Biochemist: Which surface of the target does this minibinder cover? The target is the daunorubicin/doxorubicin resistance ATP-binding protein DrrA.

Target sequence: MSPINKKNDTALALRSVTKSYDGQPVLSDLSLEFSAGTFYCLMAPSGNGKTTMFRLILGLEKPDSGVILFGTSAGDTGNNDIKASSGTVSKSDPCRIRGMRPLISAVFQENRLLEGYTAIENLRFALGKRYSSEALTAYLLRLLPEDALNKPVCEFSGGMKRRVAILRAILAPTDIILMDEPFTGLDADTRHLTIDLVKELCAGKLLIIATHAEDDAELLGAKIIHL

Starting binder, 89 residues: DMEKVLKKNGMSLEEFLEMLKKSVKEKDSSAIKEFFSKLSKEDKKEFIAGFRKFLIGGQPPGYSEEFENEMYGKAAEILAKVVKEYDEQ

Co-folded model of the target and the binder:
Amino acid sequence: MSPINKKNDTALALRSVTKSYDGQPVLSDLSLEFSAGTFYCLMAPSGNGKTTMFRLILGLEKPDSGVILFGTSAGDTGNNDIKASSGTVSKSDPCRIRGMRPLISAVFQENRLLEGYTAIENLRFALGKRYSSEALTAYLLRLLPEDALNKPVCEFSGGMKRRVAILRAILAPTDIILMDEPFTGLDADTRHLTIDLVKELCAGKLLIIATHAEDDAELLGAKIIHL
Amino acid sequence: DMEKVLKKNGMSLEEFLEMLKKSVKEKDSSAIKEFFSKLSKEDKKEFIAGFRKFLIGGQPPGYSEEFENEMYGKAAEILAKVVKEYDEQ
């Protein structure tokens, strides 16, 4: 039997999305589709476009116009009455969300760590009882030296904090993961180790990475989208 | 999740944000602990799930830039301490 519906492969779509700040457009009539279980790298000149797009996808801001679609609704051009997770969208509202917004994990440029707590405590707070302490420790030791595990993360370098934030996002029980320049500032060996772990733990998930580095896309085996 | 629990228990999101700001300024989590202690077991679980959703980079309650800004930093650490006490049972 042939594939029944290729639209079911789309996990997330932006349709004609526009966003401006103080009259300065950041996103203009942007349409993109992202397939389930696929790695993507978004490349653009430095600026607000990539971060703005992630904030819109997460629901931290609304687009000025256009729609953001999740799940089977993302591949469907049919009826547009949508059950949004926490927001209501009508056909007269240009900021429509189609489908229920799923749980999404993210890595921001501001790592958003609990600075007074250890790396293990940070993971525990975010993940609950999903992993044993032994498992969390084993993951952390792949990315951090052992002596870091006894310190609060406020004592970490920016690169060490970033690795904790990455690990938090990829261990979360989500099928969509967004990362804003996650590998910037890591030395070559650390970057390769981190990318290897990301590939391992994100296999089968939609991963969208904003990056300036084509090498990151190559190492991840990611599809490149130029904005 | 968190906003729904707050509303069910007689607290607006705005009132909760003011409680958080005061707790950070005074370095005193007593009001937060008292509020949390009054929640049913089901409401505590839903509140904690909402907090974890925020920590993994998920969605804040509603479209609230103020909530996002206040929850990042010391306010989140106060909440994490309260949640830790429940999770350690």

Structural biologist: It covers hydrophobic target residues, including L103, L114, F125 and A126, and charged ones such as R55 and R112. The binder meets them with helix 4, helix 5 and the loop between. All structures and binding effects here are computed predictions, not measurements.

Biochemist: Each round is compared with the incumbent, the best binder so far. What do the substitutions L55Y/I56T/Y72S do to the starting design?

Structural biologist: The modelled interaction gets much weaker. On helix 4, Y55 reaches target R112 and L114 but leaves A126, while T56 keeps its backbone hydrogen bond and loses isoleucine's hydrophobic contacts. On helix 5, S72 gives up target R112. The binder shifts, and the lost packing is a plausible cause.

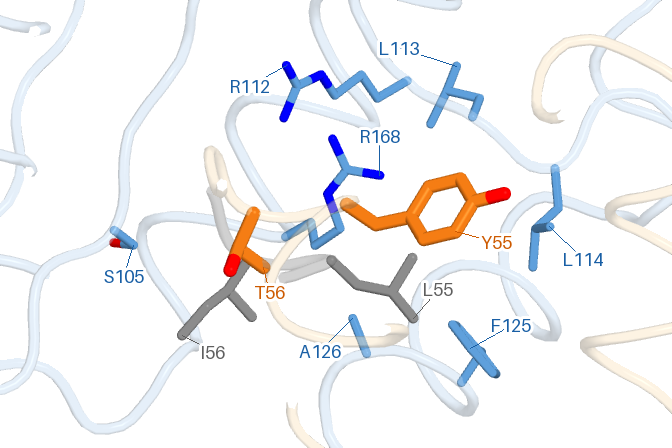
I56T and L55Y near target S105, R112, F125 and A126, with old side chains gray, new ones orange and target residues blue. Here and below, any dashes link polar atoms that lie close in one sampled model; a bond that most other predictions lack is treated as absent in the text.

Biochemist: What about R52Q/Y63F/D87M?

Structural biologist: That set is predicted to stabilize the complex and becomes the incumbent. On helix 4, Q52 preserves arginine's hydrogen bond to the target F125 backbone, while loop residue F63 loses tyrosine's contacts. On helix 5, M87 replaces a scarcely engaged aspartate and rests against target F125, as binder F51 now does. Covering that aromatic ring may help, though no substitution is isolated.

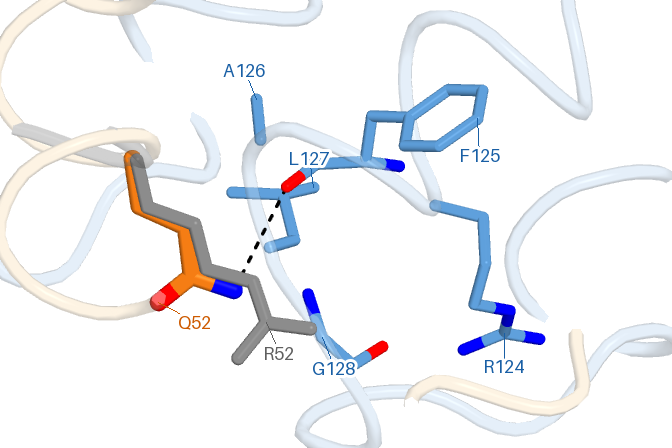
R52Q beside target F125, A126 and G128.

Biochemist: And G58Q/S64E/N69E on top of that?

Structural biologist: The modelled interaction gets stronger, so all three carry forward. In the loop, Q58 hydrogen-bonds to the target I104 backbone and E64 forms a salt bridge with target R55. On helix 5, E69 lies against target E110. The old residues hardly engaged the target, so longer side chains probably bring partners within reach.

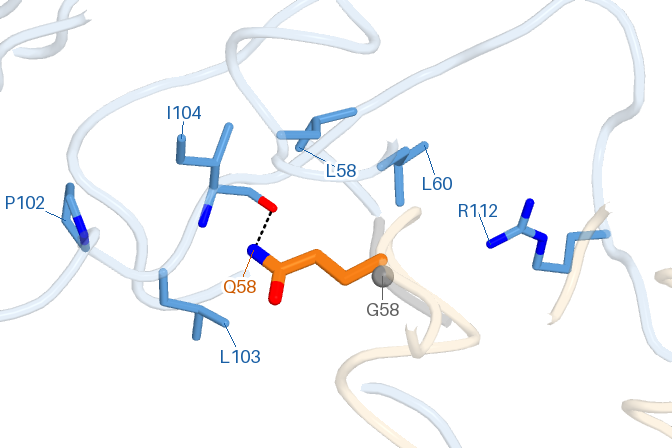
G58Q with target L103, I104 and R112.

Biochemist: How does Q59M/M71D fare?

Structural biologist: It is predicted to stabilize the complex, making a new incumbent. Loop residue M59 stays against target L60, a suitably nonpolar partner, but drops glutamine's hydrogen bond to target R112. Position 71, on helix 5, has no lasting contact either way. The contacts don't clearly explain the gain.

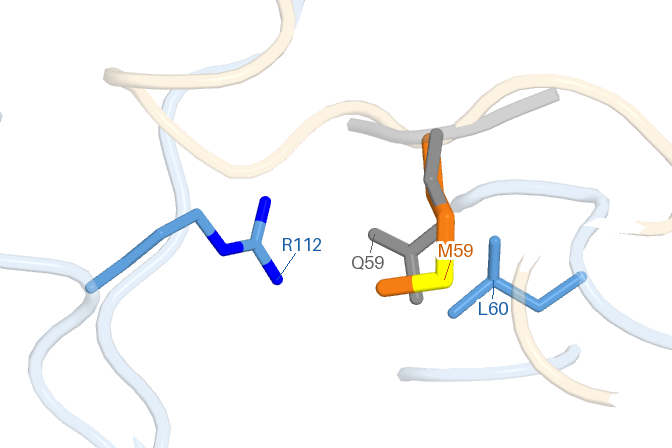
Q59M near target L60 and R112.

Biochemist: What happens with Q52I/Q58M/M87L?

Structural biologist: The modelled interaction gets far weaker, and the binder cannot be placed reliably. Both glutamines hydrogen-bond to target backbone in the incumbent, at F125 and I104. Nonpolar side chains cannot do that, which may matter, although the methionine against target F125 changes too.

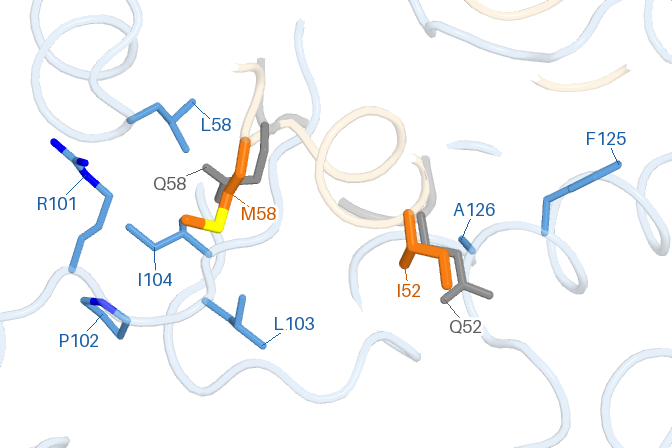
Q58M and Q52I with target L103, I104, F125 and A126.

Biochemist: And L55A/E69Y?

Structural biologist: The pair is predicted to destabilize the complex greatly. A55 keeps target A126 and the backbone bond to R168 but no longer reaches F125. Binder Q52 and F54 also lose their hydrogen bonds. Y69 gains one to target E110, apparently too little to compensate.

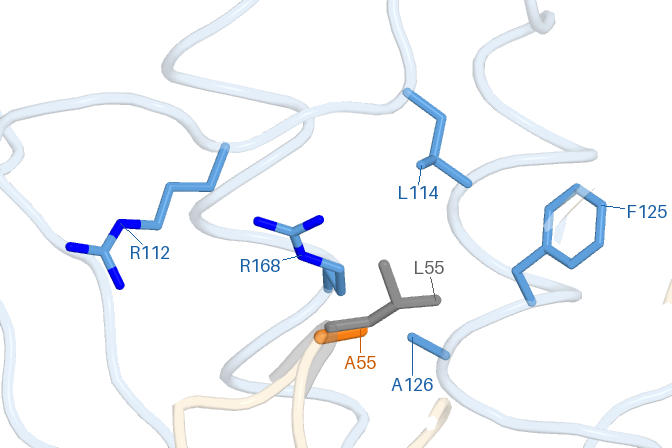
L55A among target R112, F125, A126 and R168.

Biochemist: What does L55N/Y72E/E77L give?

Structural biologist: A much weaker modelled interaction, with no dependable arrangement to inspect. In the incumbent, L55 meets target F125 and A126, Y72 meets target E110 and R112, and E77 on helix 5 bonds to the target G116 backbone. An amide in a hydrophobic site and an acid beside a glutamate could both be costly.

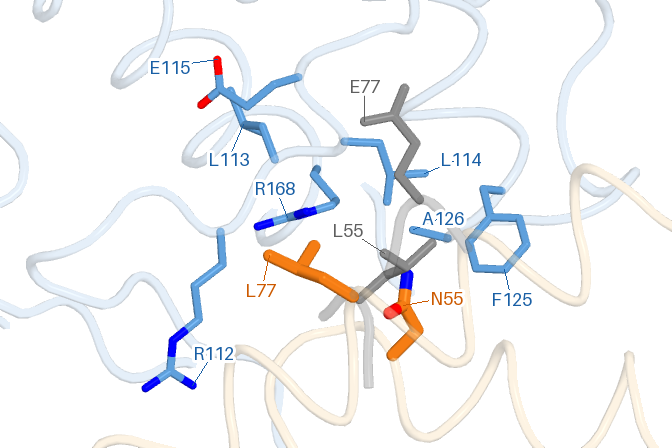
L55N and E77L with target L114, E115, F125 and A126.

Biochemist: How about A80F/K81E, on helix 5?

Structural biologist: This round is predicted to destabilize the complex severely. F80 touches the same target residues as alanine, L114, Y117 and F125, and position 81 remains peripheral. However, binder E77 loses its hold on target G116 and Y117, perhaps because the ring crowds it away. The charge reversal may contribute too.

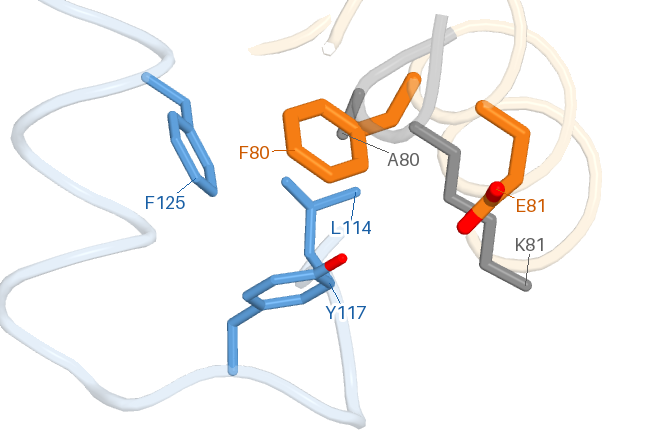
A80F and K81E beside target L114, Y117 and F125.

Biochemist: And F54Y/L55I, on helix 4?

Structural biologist: The modelled interaction gets far weaker. Y54 still engages target R112, and I55 retains target F125, A126 and R168, so the contacts don't account for it. Isoleucine branches closer to the backbone than leucine and might fit less well.

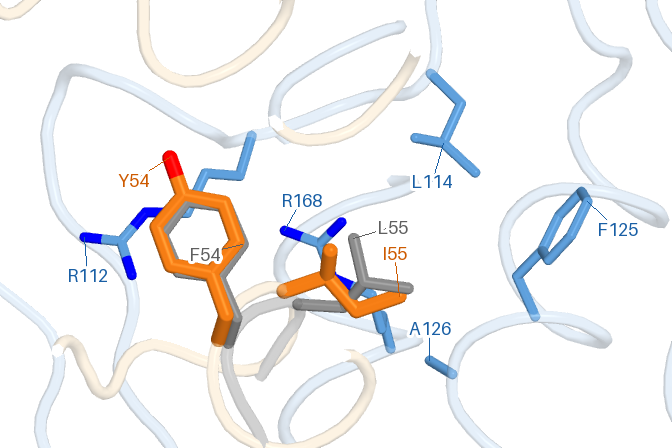
L55I and F54Y near target R112, F125, A126 and R168.

Biochemist: What comes of Q58E/Y72M/E77K?

Structural biologist: A large predicted destabilization of the complex. E58 loses target L103 and the bond to the I104 backbone, plausibly because glutamate lacks glutamine's hydrogen-bond donor. M72 keeps target R112 but loses E110. K77 only grazes target L114, giving up G116 and Y117.

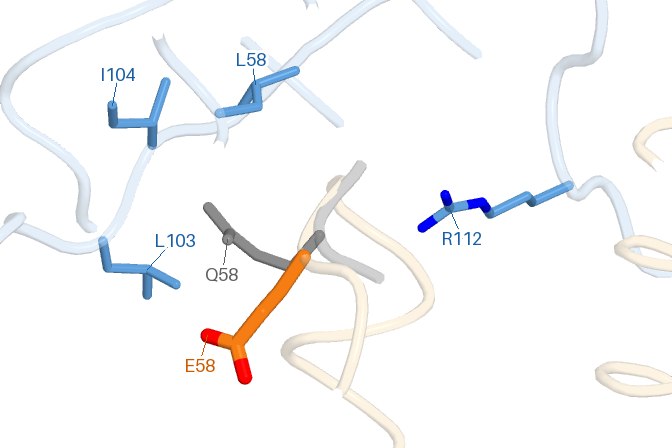
Q58E with target L103, I104 and R112.

Biochemist: What about Q52F/I56F?

Structural biologist: The modelled interaction gets much weaker, leaving the binder's placement uncertain. The incumbent's I56 fits against target L103 and A172 while its backbone bonds to target A106. A ring may be too bulky there, and F52 also removes a polar side chain.

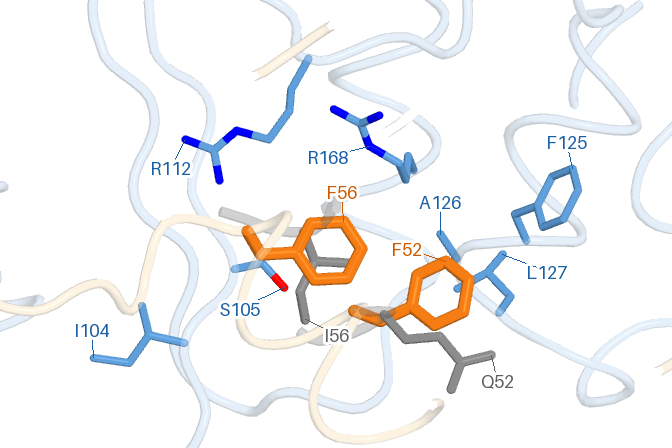
I56F and Q52F, laid onto the incumbent's pose, near target I104, S105, F125 and A126.

Biochemist: And E69N/A76S/A80G, all on helix 5?

Structural biologist: Together they are predicted to destabilize the complex. N69 stays against target E110, and S76 turns a marginal contact into a hydrogen bond to the target R112 backbone. G80, though, loses most of alanine's packing, and binder E77 and V83 part from target Y117 and F125, respectively. Glycine may also loosen the helix.

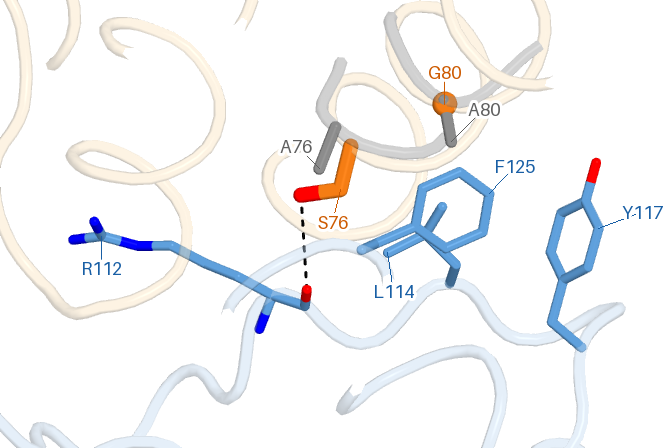
A80G and A76S with target R112, L114, Y117 and F125.

Biochemist: How does F54Y/L55P/E69L compare?

Structural biologist: Its modelled interaction is far weaker, and no trustworthy binding geometry emerges. In the incumbent, the backbones of F54 and L55 bond to target R112 and R168. Proline could distort that stretch of helix 4, though its effect isn't separable from the others.

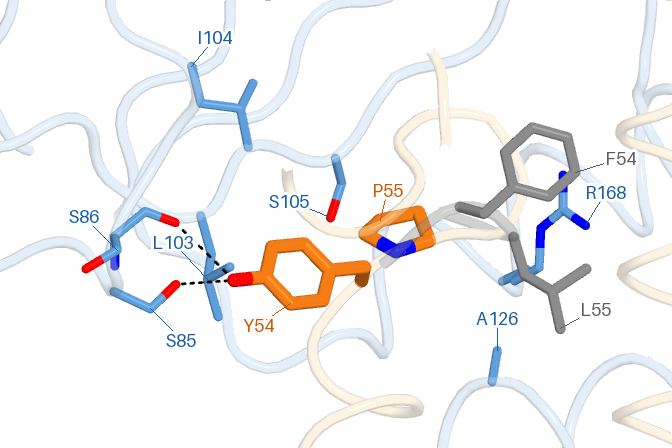
L55P and F54Y with target L103, S105, A126 and R168.

Biochemist: What does E64K/Y72P do?

Structural biologist: It is predicted to destabilize the complex sharply. K64 finds a salt bridge with target E61, but puts a positive charge beside target R55, glutamate's former partner. P72 still touches target E110 and R112, yet may disturb helix 5, where E69 and E77 both lose packing.

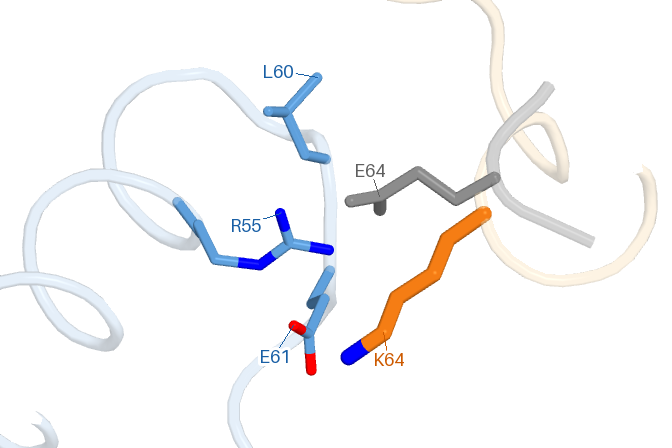
E64K beside target R55, L60 and E61.

Biochemist: And F54Y/Y72R/A80L?

Structural biologist: The modelled interaction gets weaker. Y54 and L80 keep their predecessors' partners, while R72 brings like charge close to target R112. Binder E77 loses target G116 and Y117, and binder F51 loses target F125. The same happens with F80, which suggests crowding at that position.

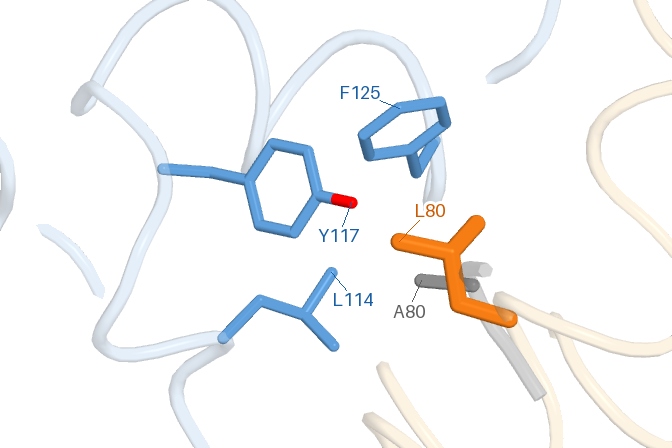
A80L near target L114, Y117 and F125.

Biochemist: What is the result for F51T/L55A, on helix 4?

Structural biologist: A strong predicted destabilization of the complex. Both smaller residues still touch target F125, but binder Q52 loses its hydrogen bond there and binder F54 lets go of target R112. Those losses also accompany the earlier L55A, so leucine may help position its neighbours.

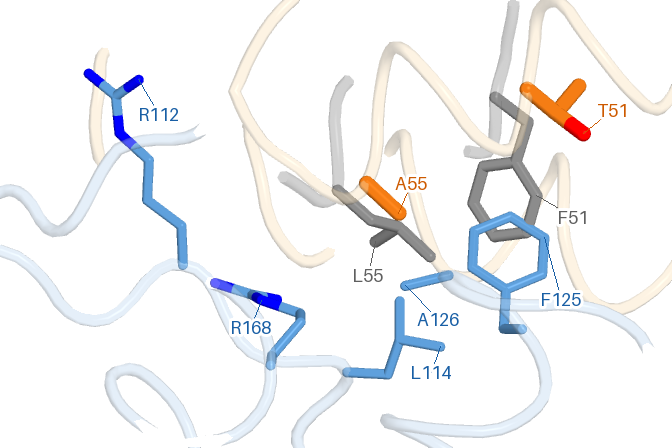
L55A and F51T with target R112, F125, A126 and R168.

Biochemist: And G57I/E64S, in the loop?

Structural biologist: The modelled interaction gets much weaker. I57, like glycine, only brushes the target, and S64 loses the salt bridge to target R55, although binder E69 picks it up. Binder F54 and L55 lose their backbone bonds, so glycine may permit a turn that isoleucine resists.

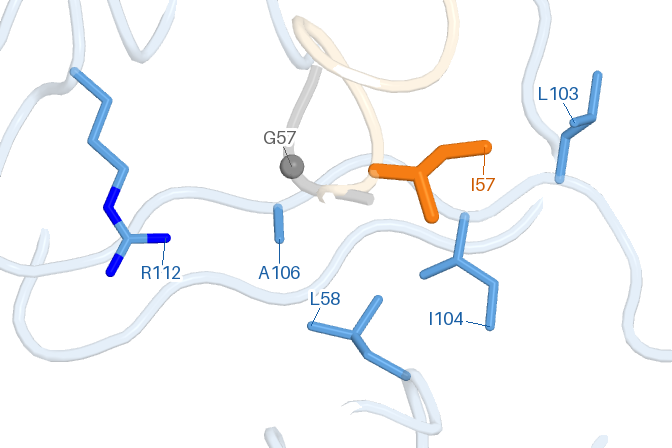
G57I near target L58, I104, A106 and R112.

Biochemist: Which design is best overall?

Structural biologist: The incumbent from the fourth round, carrying R52Q/G58Q/Q59M/Y63F/S64E/N69E/M71D/D87M. Its modelled interaction is far stronger than the starting design's, and its interface is predicted with confidence.

Final sequence: DMEKVLKKNGMSLEEFLEMLKKSVKEKDSSAIKEFFSKLSKEDKKEFIAGFQKFLIGQMPPGFEEEFEEEDYGKAAEILAKVVKEYMEQ

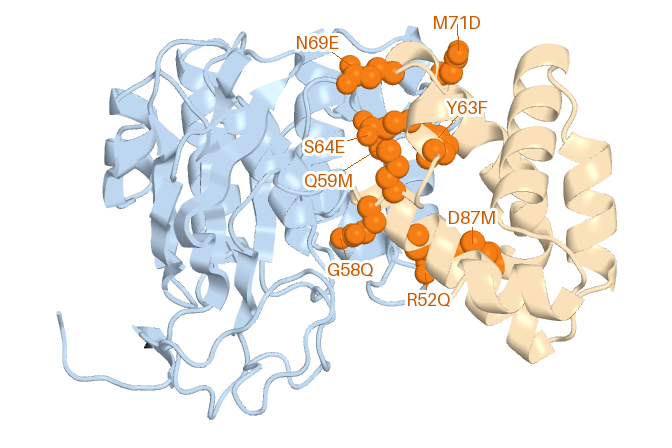
The whole final complex, with the target pale blue, the binder pale orange and side chains that differ from the start as orange spheres.

Biochemist: So what does this target want from a binder?

Structural biologist: Substitutions come in groups here, so individual preferences are inferred. The predictions favor hydrophobic cover for target F125, from binder F51, L55, A80, V83 and M87, with I56 against target L103 and A172. Shape seems to matter: every round replacing leucine at 55, isoleucine at 56 or alanine at 80 weakens the modelled interaction.

Around that core, they favor backbone hydrogen bonds from binder positions 54 to 56, glycine at 57, and Q52, Q58 and E77 bonding to target backbone. They also favor an acid at 64 facing target R55, methionine at 59 against target L60, and tyrosine at 72 against target E110 and R112.

They disfavor designs with extra bulk at binder positions 56, 57 or 80, proline in the contacting helices, nonpolar replacements for the bonding glutamines, or positive charge beside target R55 and R112.